# A Nanobody on an Acidic Surface: The DUF1805 Domain Case

The most distinctive residue of this site is a glutamate, carried on a helix and exposed where a basic side chain can reach it. It belongs to a DUF1805 domain-containing protein from Anaeramoeba flamelloides, the target of this case study. Other glutamates lie nearby, as do a lysine-bearing strand and a loop containing glycine and methionine. The binder is a nanobody, a single antibody domain that reaches its target mainly through three loops, CDR1 to CDR3.

Target sequence: MSIKKYVYEKIDLKLPLLIIKAKNGLLGCGYLNIETFNKTGESCAIVSGVSTHESMFEALVKFVSKAAQEKGVEKGMTGLEALELMNL

Starting binder sequence: QVQLQESGGGLVQAGGSLRLSCAASGRTSSIRSMGWFRQAPGKEREFVAAINLRTGSTNYADSVKGRFTISRDNAKNTVYLQMNSLKPEDTAVYYCAARGRDSSGRLQRYWGQGTQVTVSS

In silico complex, binder last:
């Protein structure tokens, strides 16, 4: 199941590399390093233990970049909530 | 429209255990996740643990992983934090938090008043 306003990216590695892009940020999987996004100034939230884009919506955010924090994204919210904040 | 009440804090010796409870009341059907934050004197409030009330999925701060367990009882609108192998650095006020949506669909965050946990050496 996908939500039309987001852009979905998947690269098939040994575990899937998953990204969901909102207007002003992205939700990524555990392959991504949050400190990289702190250096670029991008809004990013990272969830782990996910194998599909759908599962990312319900997963709980583990890491949050500084730019995403400024938009109200916090650890412990769902991936969907983080995406909504980054799509404003 | 959501009220949170923490309980279970107290004084405990290092290595001991405590179980915190957080009961939600009011518009509890709007709550999607609940969790715990803590704040030691002179420090920023920090994330401890959270649980998705629908799926049961959990997340923990690295500093507590393996020692703390968050769980839920949806029938009682209550979440628990089982804290084992406590260390003096776990001393803090522990705040319950809930996240959900108001009647307009906007994301909302609710805080409890906090419960003190003191771990003596």
């Amino acid at each position: 199941m996908s939500i039309k306003k987001y852009v979905y990216e998947k690269i098939d590695l040994k575990l899937p590399l998953l990204i969901i892009k909102a207007k002003n940020g992205l939700l990524g999987c555990g392959y991504l390093n949050i400190e990289t996004f702190n250096k670029t100034g991008e809004s990013c939230a990272i969830v782990s233990g996910v194998s599909t884009h759908e599962s990312m919506f319900e997963a709980l955010v583990k890491f949050v970049s500084k730019a995403a924090q400024e938009k109200g994204v916090e650890k412990g919210m769902t991936g969907l909530e983080a995406l909504e904040l980054m799509n404003l | 429209q959501v009220q949170l009440q923490e309980s279970g804090g107290g004084l405990v010796q290092a290595g001991g255990s405590l179980r915190l409870s957080c009961a939600a009341s009011g518009r509890t059907s709007s709550i999607r996740s609940m969790g715990w934050f803590r704040q030691a004197p002179g420090k920023e409030r920090e994330f401890v643990a959270a649980i998705n009330l629908r799926t049961g999925s959990t997340n923990y701060a690295d500093s507590v992983k393996g020692r703390f367990t968050i769980s839920r009882d949806n029938a009682k609108n209550t979440v628990y934090l089982q804290m084992n192998s406590l260390k003096p650095e776990d001393t803090a006020v522990y705040y319950c938090a809930a996240r959900g949506r108001d009647s307009s669909g906007r994301l909302q965050r609710y805080w409890g008043q906090g419960t003190q946990v003191t771990v003596s050496s």

Residues are numbered sequentially along each chain. The structures and the verdicts below were all computed; nobody measured an affinity, and whether any of these designs binds is unknown.

The distinctive glutamate is the target's Glu58. In the starting model, Arg54 of the binder's CDR2 formed a salt bridge with it, and Asn52 hydrogen-bonded to it. In CDR3, Arg99 and Arg109 paired with target Glu74, Arg101 paired with target Glu84, and Leu107 lay against target Glu81 and Leu85. Each round below changed one or two binder residues in the best design so far. The headings name the mutations, so a reader can pause there and guess.

## 1. p.Asn52Glu and p.Thr55His

With p.Asn52Glu and p.Thr55His, this binder was predicted to grip the target far worse, and the best design so far stayed as it was. Both positions are in CDR2. Asn52 had hydrogen-bonded to Glu58 of the target and rested against its Leu60, while Thr55 only grazed Glu58. The model of the variant was too uncertain to show what replaced those contacts. A likely contributor is charge: Glu52 would have put a negative side chain beside the negative Glu58. The part played by His55 cannot be separated.

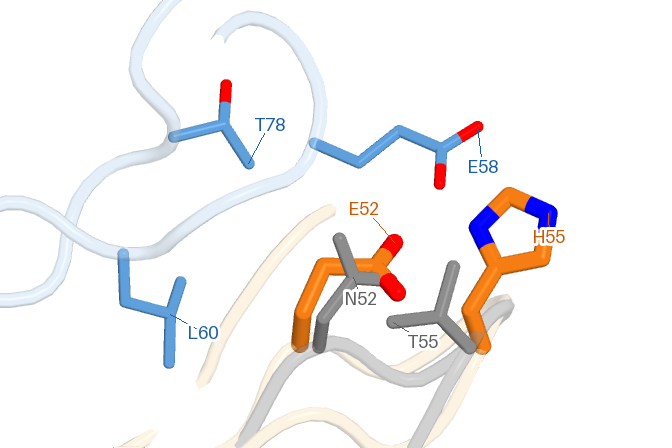
Close-up of p.Asn52Glu and p.Thr55His near target residues Glu58, Leu60 and Thr78, with the old side chains gray, the new ones orange and the target's residues blue. Each close-up shows one of several predicted models, with close polar atoms joined by dashes; the text counts only contacts that most of the models share.

## 2. p.Met34Ala and p.Arg99Asn

In terms of binding, p.Met34Ala and p.Arg99Asn together were a predicted improvement over the best design so far, and both were carried forward. Met34, in CDR1, had no steady contact with the target, and neither did Ala34. Arg99, in CDR3, had paired with target Glu74 and lain against Met77; Asn99 kept only the Met77 contact. The binder's Arg109 still held Glu74 by a salt bridge and now leaned on it as well, so the charge of Arg99 was perhaps dispensable. The contacts do not explain the gain itself, nor which mutation brought it.

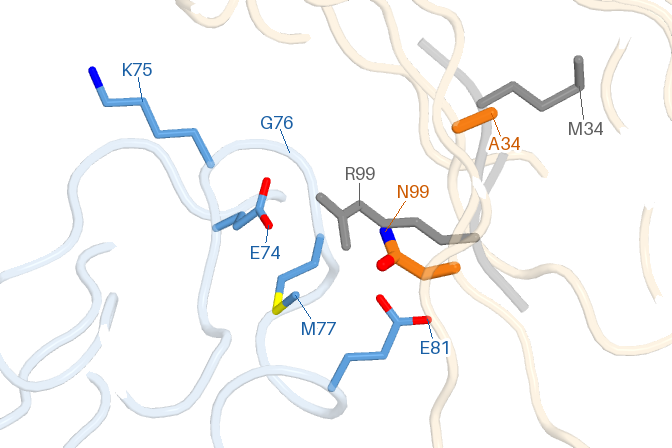
Close-up of p.Arg99Asn and p.Met34Ala with target residues Glu74, Lys75, Gly76, Met77 and Glu81.

## 3. p.Thr58Leu and p.Arg109Pro

In the variant with p.Thr58Leu and p.Arg109Pro, the bond with the target was predicted to be much weaker than in the best design so far, which was retained. Thr58, in CDR2, had made only slight contact with target Leu60. Arg109, in CDR3, had done more, holding Glu74 of the target by charge and by close contact. No trustworthy placement emerged for the variant. Proline carries no charge and cannot replace that salt bridge, which probably contributed to the loss, although this round alone does not separate the two mutations.

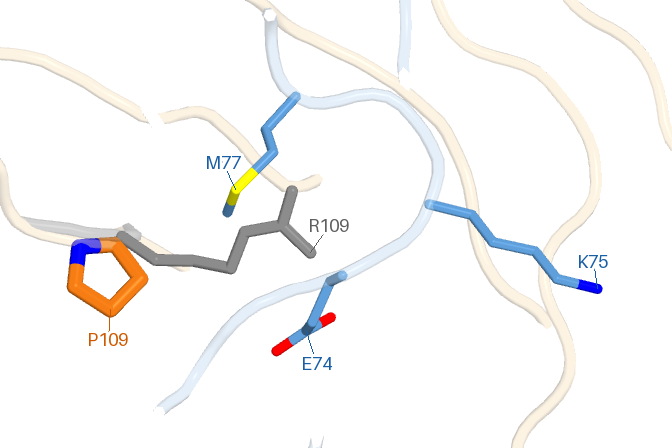
Close-up of p.Arg109Pro, laid onto the earlier design's pose, with target residues Glu74, Lys75 and Met77.

## 4. p.Asn52Met

What p.Asn52Met did, basically, was reduce predicted binding by a large margin, so Asn52 was kept. This CDR2 asparagine was hydrogen-bonded to target Glu58, through both its backbone and its side chain, and touched Leu60. The model gave no reliable view of Met52 in its place. Since this was a single mutation, the predicted loss belongs to it. Methionine is longer and greasy, a character that probably suits a place beside a charged glutamate poorly, even with Leu60 close by.

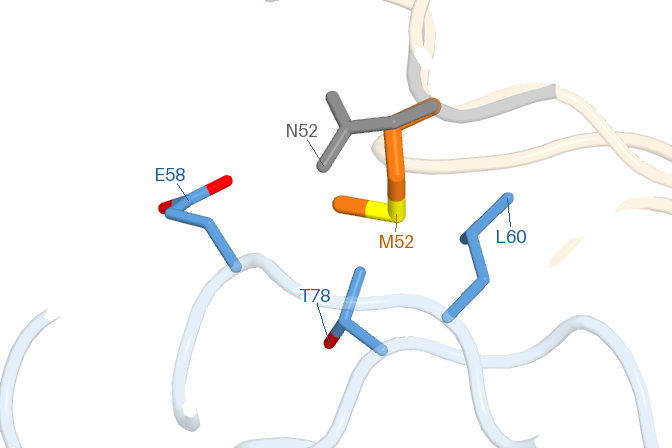
Close-up of p.Asn52Met, laid onto the earlier design's pose, with target residues Glu58, Leu60 and Thr78.

## 5. p.Ile51Asp and p.Thr55Ile

In terms of binding the target, p.Ile51Asp and p.Thr55Ile presumably made the binder far inferior to the best design so far, which remained unchanged. Both sit in CDR2 and had only light contacts before, Ile51 with target Leu60 and Thr55 with target Glu58. The variant's pose was too doubtful to read. The exchange swapped the characters of the two sites: a charged Asp51 would have faced greasy Leu60, and a greasy Ile55 would have faced charged Glu58. That mismatch may explain the drop, but the shares of the two mutations are unknown.

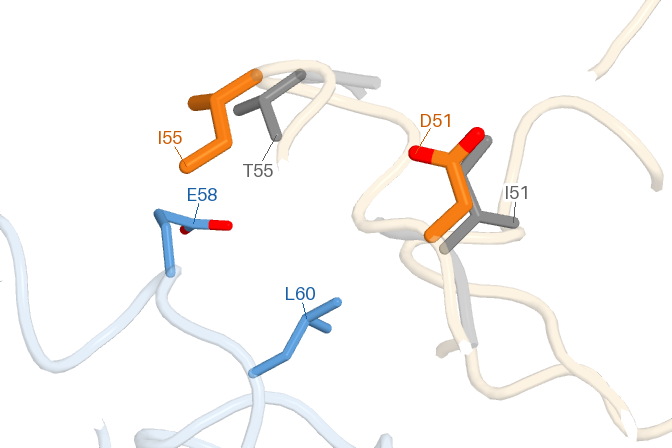
Close-up of p.Thr55Ile and p.Ile51Asp with target residues Glu58 and Leu60.

## 6. p.Ser57Thr

If p.Ser57Thr were made, binding of this binder to the target would probably be about the same. The mutation was not carried forward. Ser57, in CDR2, touched target Leu60 only lightly, and Thr57 did likewise. Nearby, Asn59 of the binder gained a hydrogen bond to the backbone of target Val61, with no clear predicted benefit. Serine and threonine are both small and carry a hydroxyl, so a near-neutral result is plausible at this lightly used position.

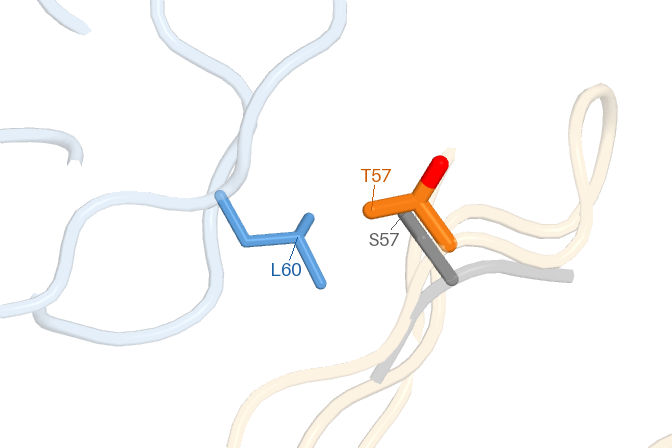
Close-up of p.Ser57Thr with target residue Leu60.

## 7. p.Asn52Trp and p.Leu107Trp

With p.Asn52Trp and p.Leu107Trp, this binder was predicted to grip the target much worse, and neither mutation was kept. Asn52 supplied the CDR2 hydrogen bonds to target Glu58. Leu107, in CDR3, nestled against target Glu81, Glu84 and Leu85. With tryptophan at both positions, the modelled arrangement could not be trusted. Tryptophan is far larger than either original residue, so crowding is a reasonable suspicion, though the pair does not show which site suffered more.

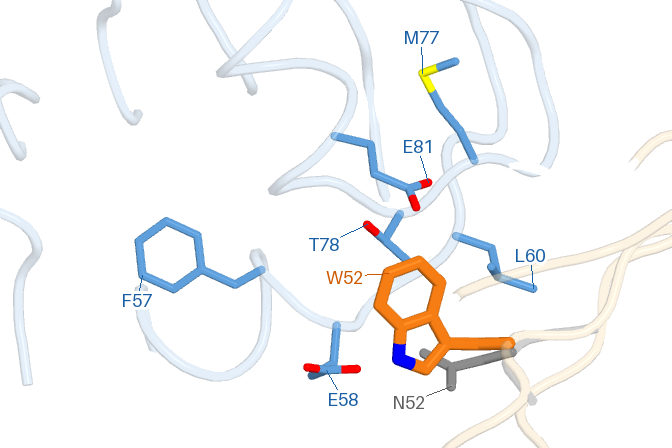
Close-up of p.Asn52Trp, laid onto the earlier design's pose, with target residues Phe57, Glu58, Leu60, Met77, Thr78 and Glu81.

## 8. p.Ala50Ser and p.Arg101Leu

In terms of binding, p.Ala50Ser and p.Arg101Leu were a large predicted step backward from the best design so far, and both were dropped. Ala50, in CDR2, lay against target Gly76, where neither partner has much bulk. Arg101, in CDR3, formed a salt bridge with target Glu84. The new contacts could not be established with confidence. Leucine can neither pair with a glutamate's charge nor hydrogen-bond to it through its side chain, so the loss at 101 probably mattered. The effect of Ser50 remains unresolved.

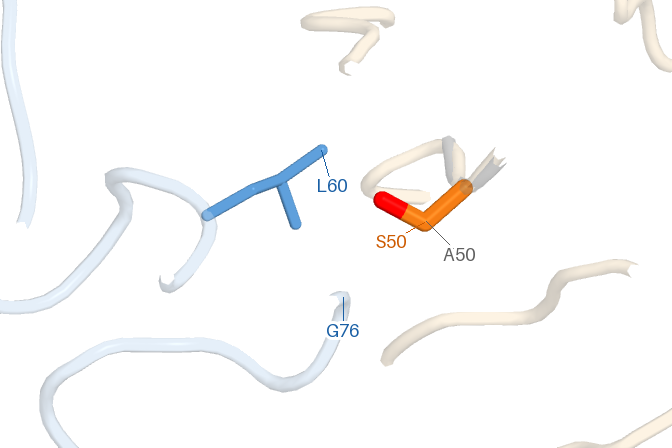
Close-up of p.Ala50Ser, laid onto the earlier design's pose, with target residues Leu60 and Gly76.

## 9. p.Thr55Asp and p.Leu107Tyr

In the variant with p.Thr55Asp and p.Leu107Tyr, the bond with the target was predicted to be far weaker than in the best design so far, which stood. Thr55 had only a passing contact with target Glu58, while Leu107 was settled among Glu81, Glu84 and Leu85 of the target. The computed pose left the fate of both contacts unclear. Asp55 would have brought a negative charge close to Glu58, and repulsion there is a likely factor. Tyr107 may also have contributed.

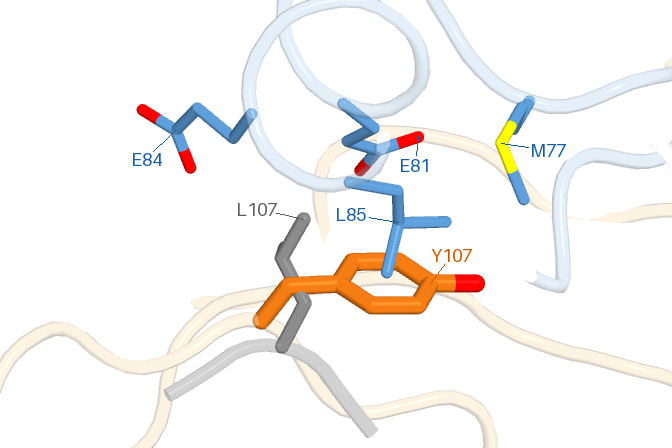
Close-up of p.Leu107Tyr with target residues Met77, Glu81, Glu84 and Leu85.

## 10. p.Asn99Glu and p.Arg101Gly

What p.Asn99Glu and p.Arg101Gly did, basically, was reduce predicted binding severely; the best design so far kept Asn99 and Arg101. Both are CDR3 positions. Asn99 rested on target Met77, and Arg101 was salt-bridged to target Glu84. The variant yielded no dependable interface. Together the mutations added a negative charge and removed a positive one opposite a glutamate-rich surface, an unfavorable balance that probably explains part of the loss.

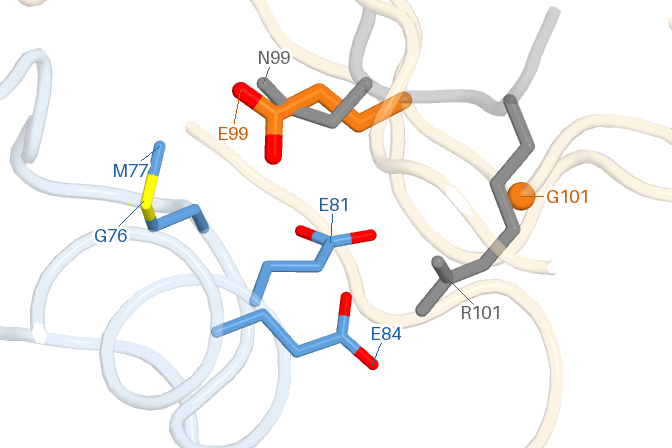
Close-up of p.Asn99Glu and p.Arg101Gly with target residues Gly76, Met77, Glu81 and Glu84.

## 11. p.Arg101Lys and p.Leu107Tyr

In terms of binding the target, p.Arg101Lys and p.Leu107Tyr presumably made the binder plainly inferior to the best design so far, and neither was adopted. Here the interface could be read. Lys101 kept the salt bridge with target Glu84, and Tyr107 still lay against target Glu81, Glu84 and Leu85. Elsewhere, Asn59 of the binder lost its hydrogen bond to the backbone of target Leu60. That loss may have contributed, but the largely preserved CDR3 contacts do not really explain the result.

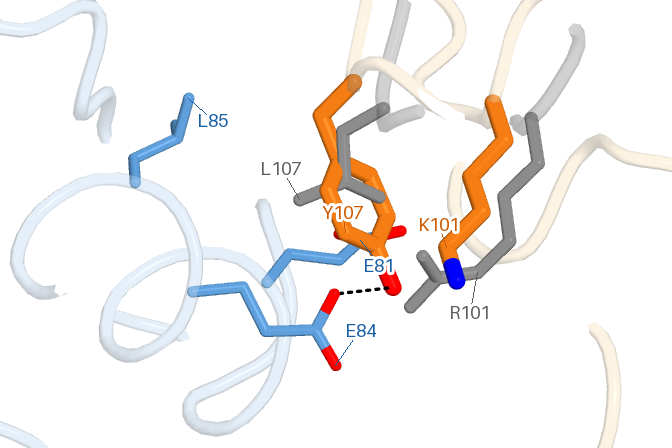
Close-up of p.Leu107Tyr and p.Arg101Lys with target residues Glu81, Glu84 and Leu85.

## 12. p.Thr58Leu

If p.Thr58Leu were made, binding of this binder to the target would probably be compromised, plainly though not drastically. Thr58 was retained. This CDR2 residue touched target Leu60 only slightly, and so did Leu58, while Asn59 gained a hydrogen bond to the backbone of target Val61. The greasier side chain thus won no firmer hold on Leu60, and the contacts leave the loss unexplained. In round 3, p.Thr58Leu accompanied p.Arg109Pro and the predicted drop was larger, which suggests that Pro109 added harm of its own.

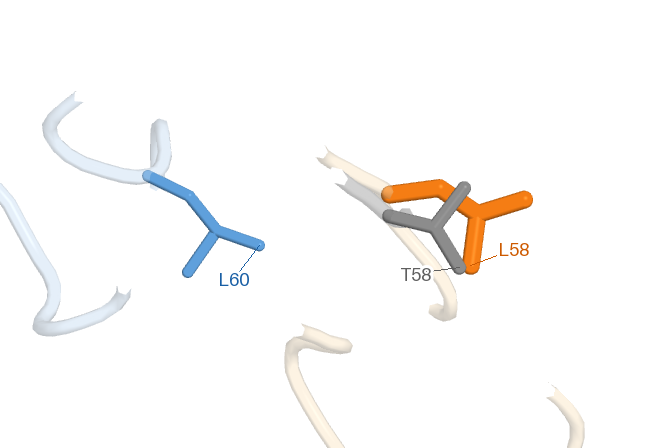
Close-up of p.Thr58Leu with target residue Leu60.

## 13. p.Asn52Ser and p.Arg101His

With p.Asn52Ser and p.Arg101His, this binder was predicted to grip the target better, and both mutations were carried forward. Ser52 gave up the hydrogen bonds to target Glu58 and made only faint contact with Glu58 and Leu60. His101 exchanged the salt bridge with target Glu84 for a hydrogen bond. Meanwhile, the binder's Arg54 settled against Glu58, and Asn59 bonded to the backbone of Val61. Ser52 is small and polar, and may have left room for Arg54 to do so. The pair does not reveal which mutation brought the gain.

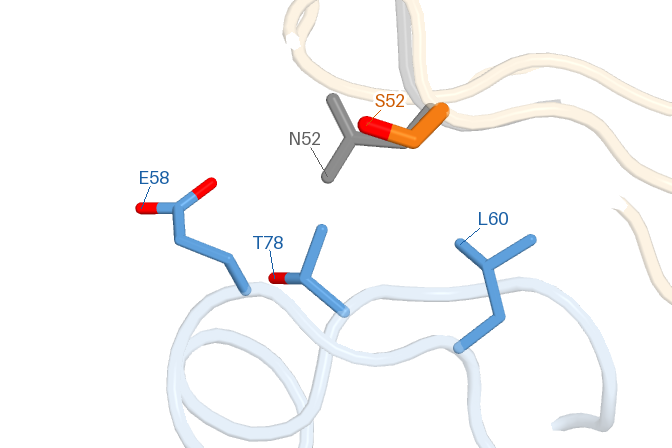
Close-up of p.Asn52Ser with target residues Glu58, Leu60 and Thr78.

## 14. p.Ser33Pro and p.Ile51Val

In terms of binding, p.Ser33Pro and p.Ile51Val were a large predicted step backward from the best design so far, which kept Ser33 and Ile51. Ser33, in CDR1, hydrogen-bonded to the backbone of target Gly76; Ile51, in CDR2, made slight contact with Leu60. The model offered no firm picture of the altered interface. Proline's side chain cannot form the hydrogen bond that serine made, so Pro33 is the likelier culprit. Ile51Val is a modest change in size, but its effect was not isolated.

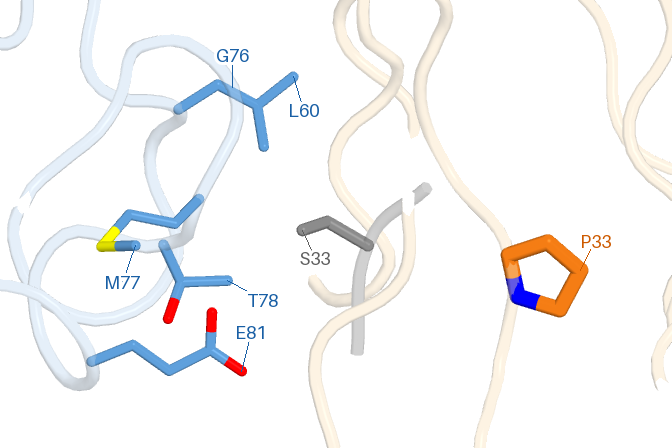
Close-up of p.Ser33Pro, laid onto the earlier design's pose, with target residues Leu60, Gly76, Met77, Thr78 and Glu81.

## 15. p.Asn59His

In the p.Asn59His variant, the bond with the target was predicted to be stronger than in the best design so far, and His59 was carried forward. Asn59, in CDR2, had hydrogen-bonded to the backbone of target Leu60 and Val61. His59 gave up those bonds and lay against target Lys62 instead. In CDR1, Arg32 came to rest on target Thr78, while Asn99 lost its contact with Met77. The binder's Lys65 was also no longer close to the like-charged Lys62, and this relief may have helped, though the contacts do not settle the matter.

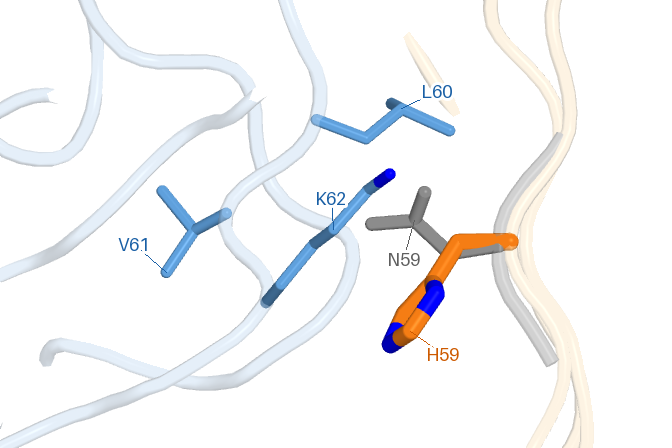
Close-up of p.Asn59His with target residues Leu60, Val61 and Lys62.

## 16. p.Ser33Gly

What p.Ser33Gly did, basically, was reduce predicted binding by a large margin, so Ser33 was kept. Ser33 had hydrogen-bonded to the backbone of target Gly76; Gly33 held no steady contact. Arg32 also lost its place against Thr78. Asn99 gained a hydrogen bond to target Glu81 and lay against it, yet this did not rescue the prediction. Glycine has no side chain with which to replace serine's hydrogen bond, a probable reason for the loss.

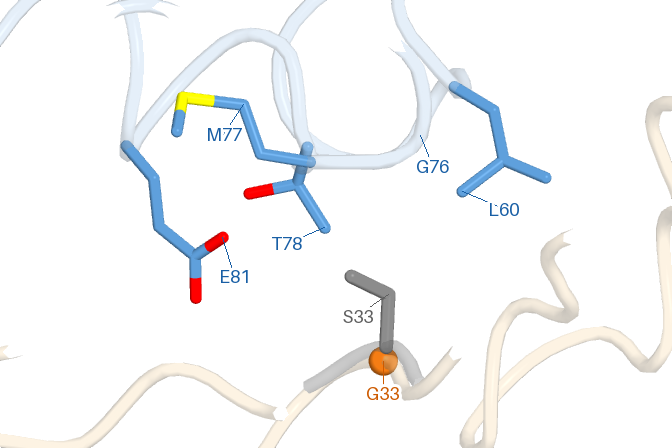
Close-up of p.Ser33Gly with target residues Leu60, Gly76, Met77, Thr78 and Glu81.

## The final design

The best design overall was the one reached in round 15, carrying p.Met34Ala, p.Asn52Ser, p.Asn59His, p.Arg99Asn and p.Arg101His. It was predicted to bind far better than the starting design, with a confidently modelled interface.

Final binder sequence: QVQLQESGGGLVQAGGSLRLSCAASGRTSSIRSAGWFRQAPGKEREFVAAISLRTGSTHYADSVKGRFTISRDNAKNTVYLQMNSLKPEDTAVYYCAANGHDSSGRLQRYWGQGTQVTVSS

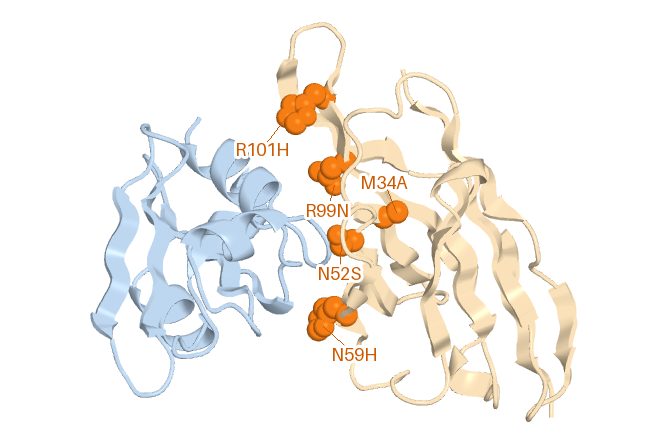
The whole final complex, with the target pale blue, the binder pale orange and the side chains that differ from the start shown as orange spheres.

## What this target wants from a binder

The predictions favor basic or hydrogen-bonding side chains opposite the target's glutamates. In the final model, Arg54 and Arg32 pair with Glu58, Arg109 pairs with Glu74, and His101 hydrogen-bonds to Glu84. Arg54 and Arg32 were never varied, so their importance is inferred from contacts alone. Position 101 need not carry arginine, since histidine was accepted alongside Ser52, but leucine and glycine there appeared only in pairs that fared far worse.

Ser33 is the clearest small anchor: glycine alone was predicted to be very costly, and proline failed within a pair. Position 52 seems to want something small and polar. Serine was accepted within a pair, methionine alone was strongly disfavored, and glutamate and tryptophan each failed in company. Position 59 favors histidine beside Lys62, and position 58 favors threonine over leucine. At 107, leucine remains the safest choice, because tyrosine and tryptophan appeared only in losing pairs. Ala50 fits against Gly76, though its one replacement was never tested alone.

Above all, the predictions advise against adding acids here. Asp51, Glu52, Asp55 and Glu99 each belonged to a pair that fell far behind, although none was isolated. They also caution against judging a mutation by its contacts alone: Asn99 and His59 arrived with predicted gains despite giving up visible bonds, while Gly33 came with new contacts elsewhere and a large predicted loss.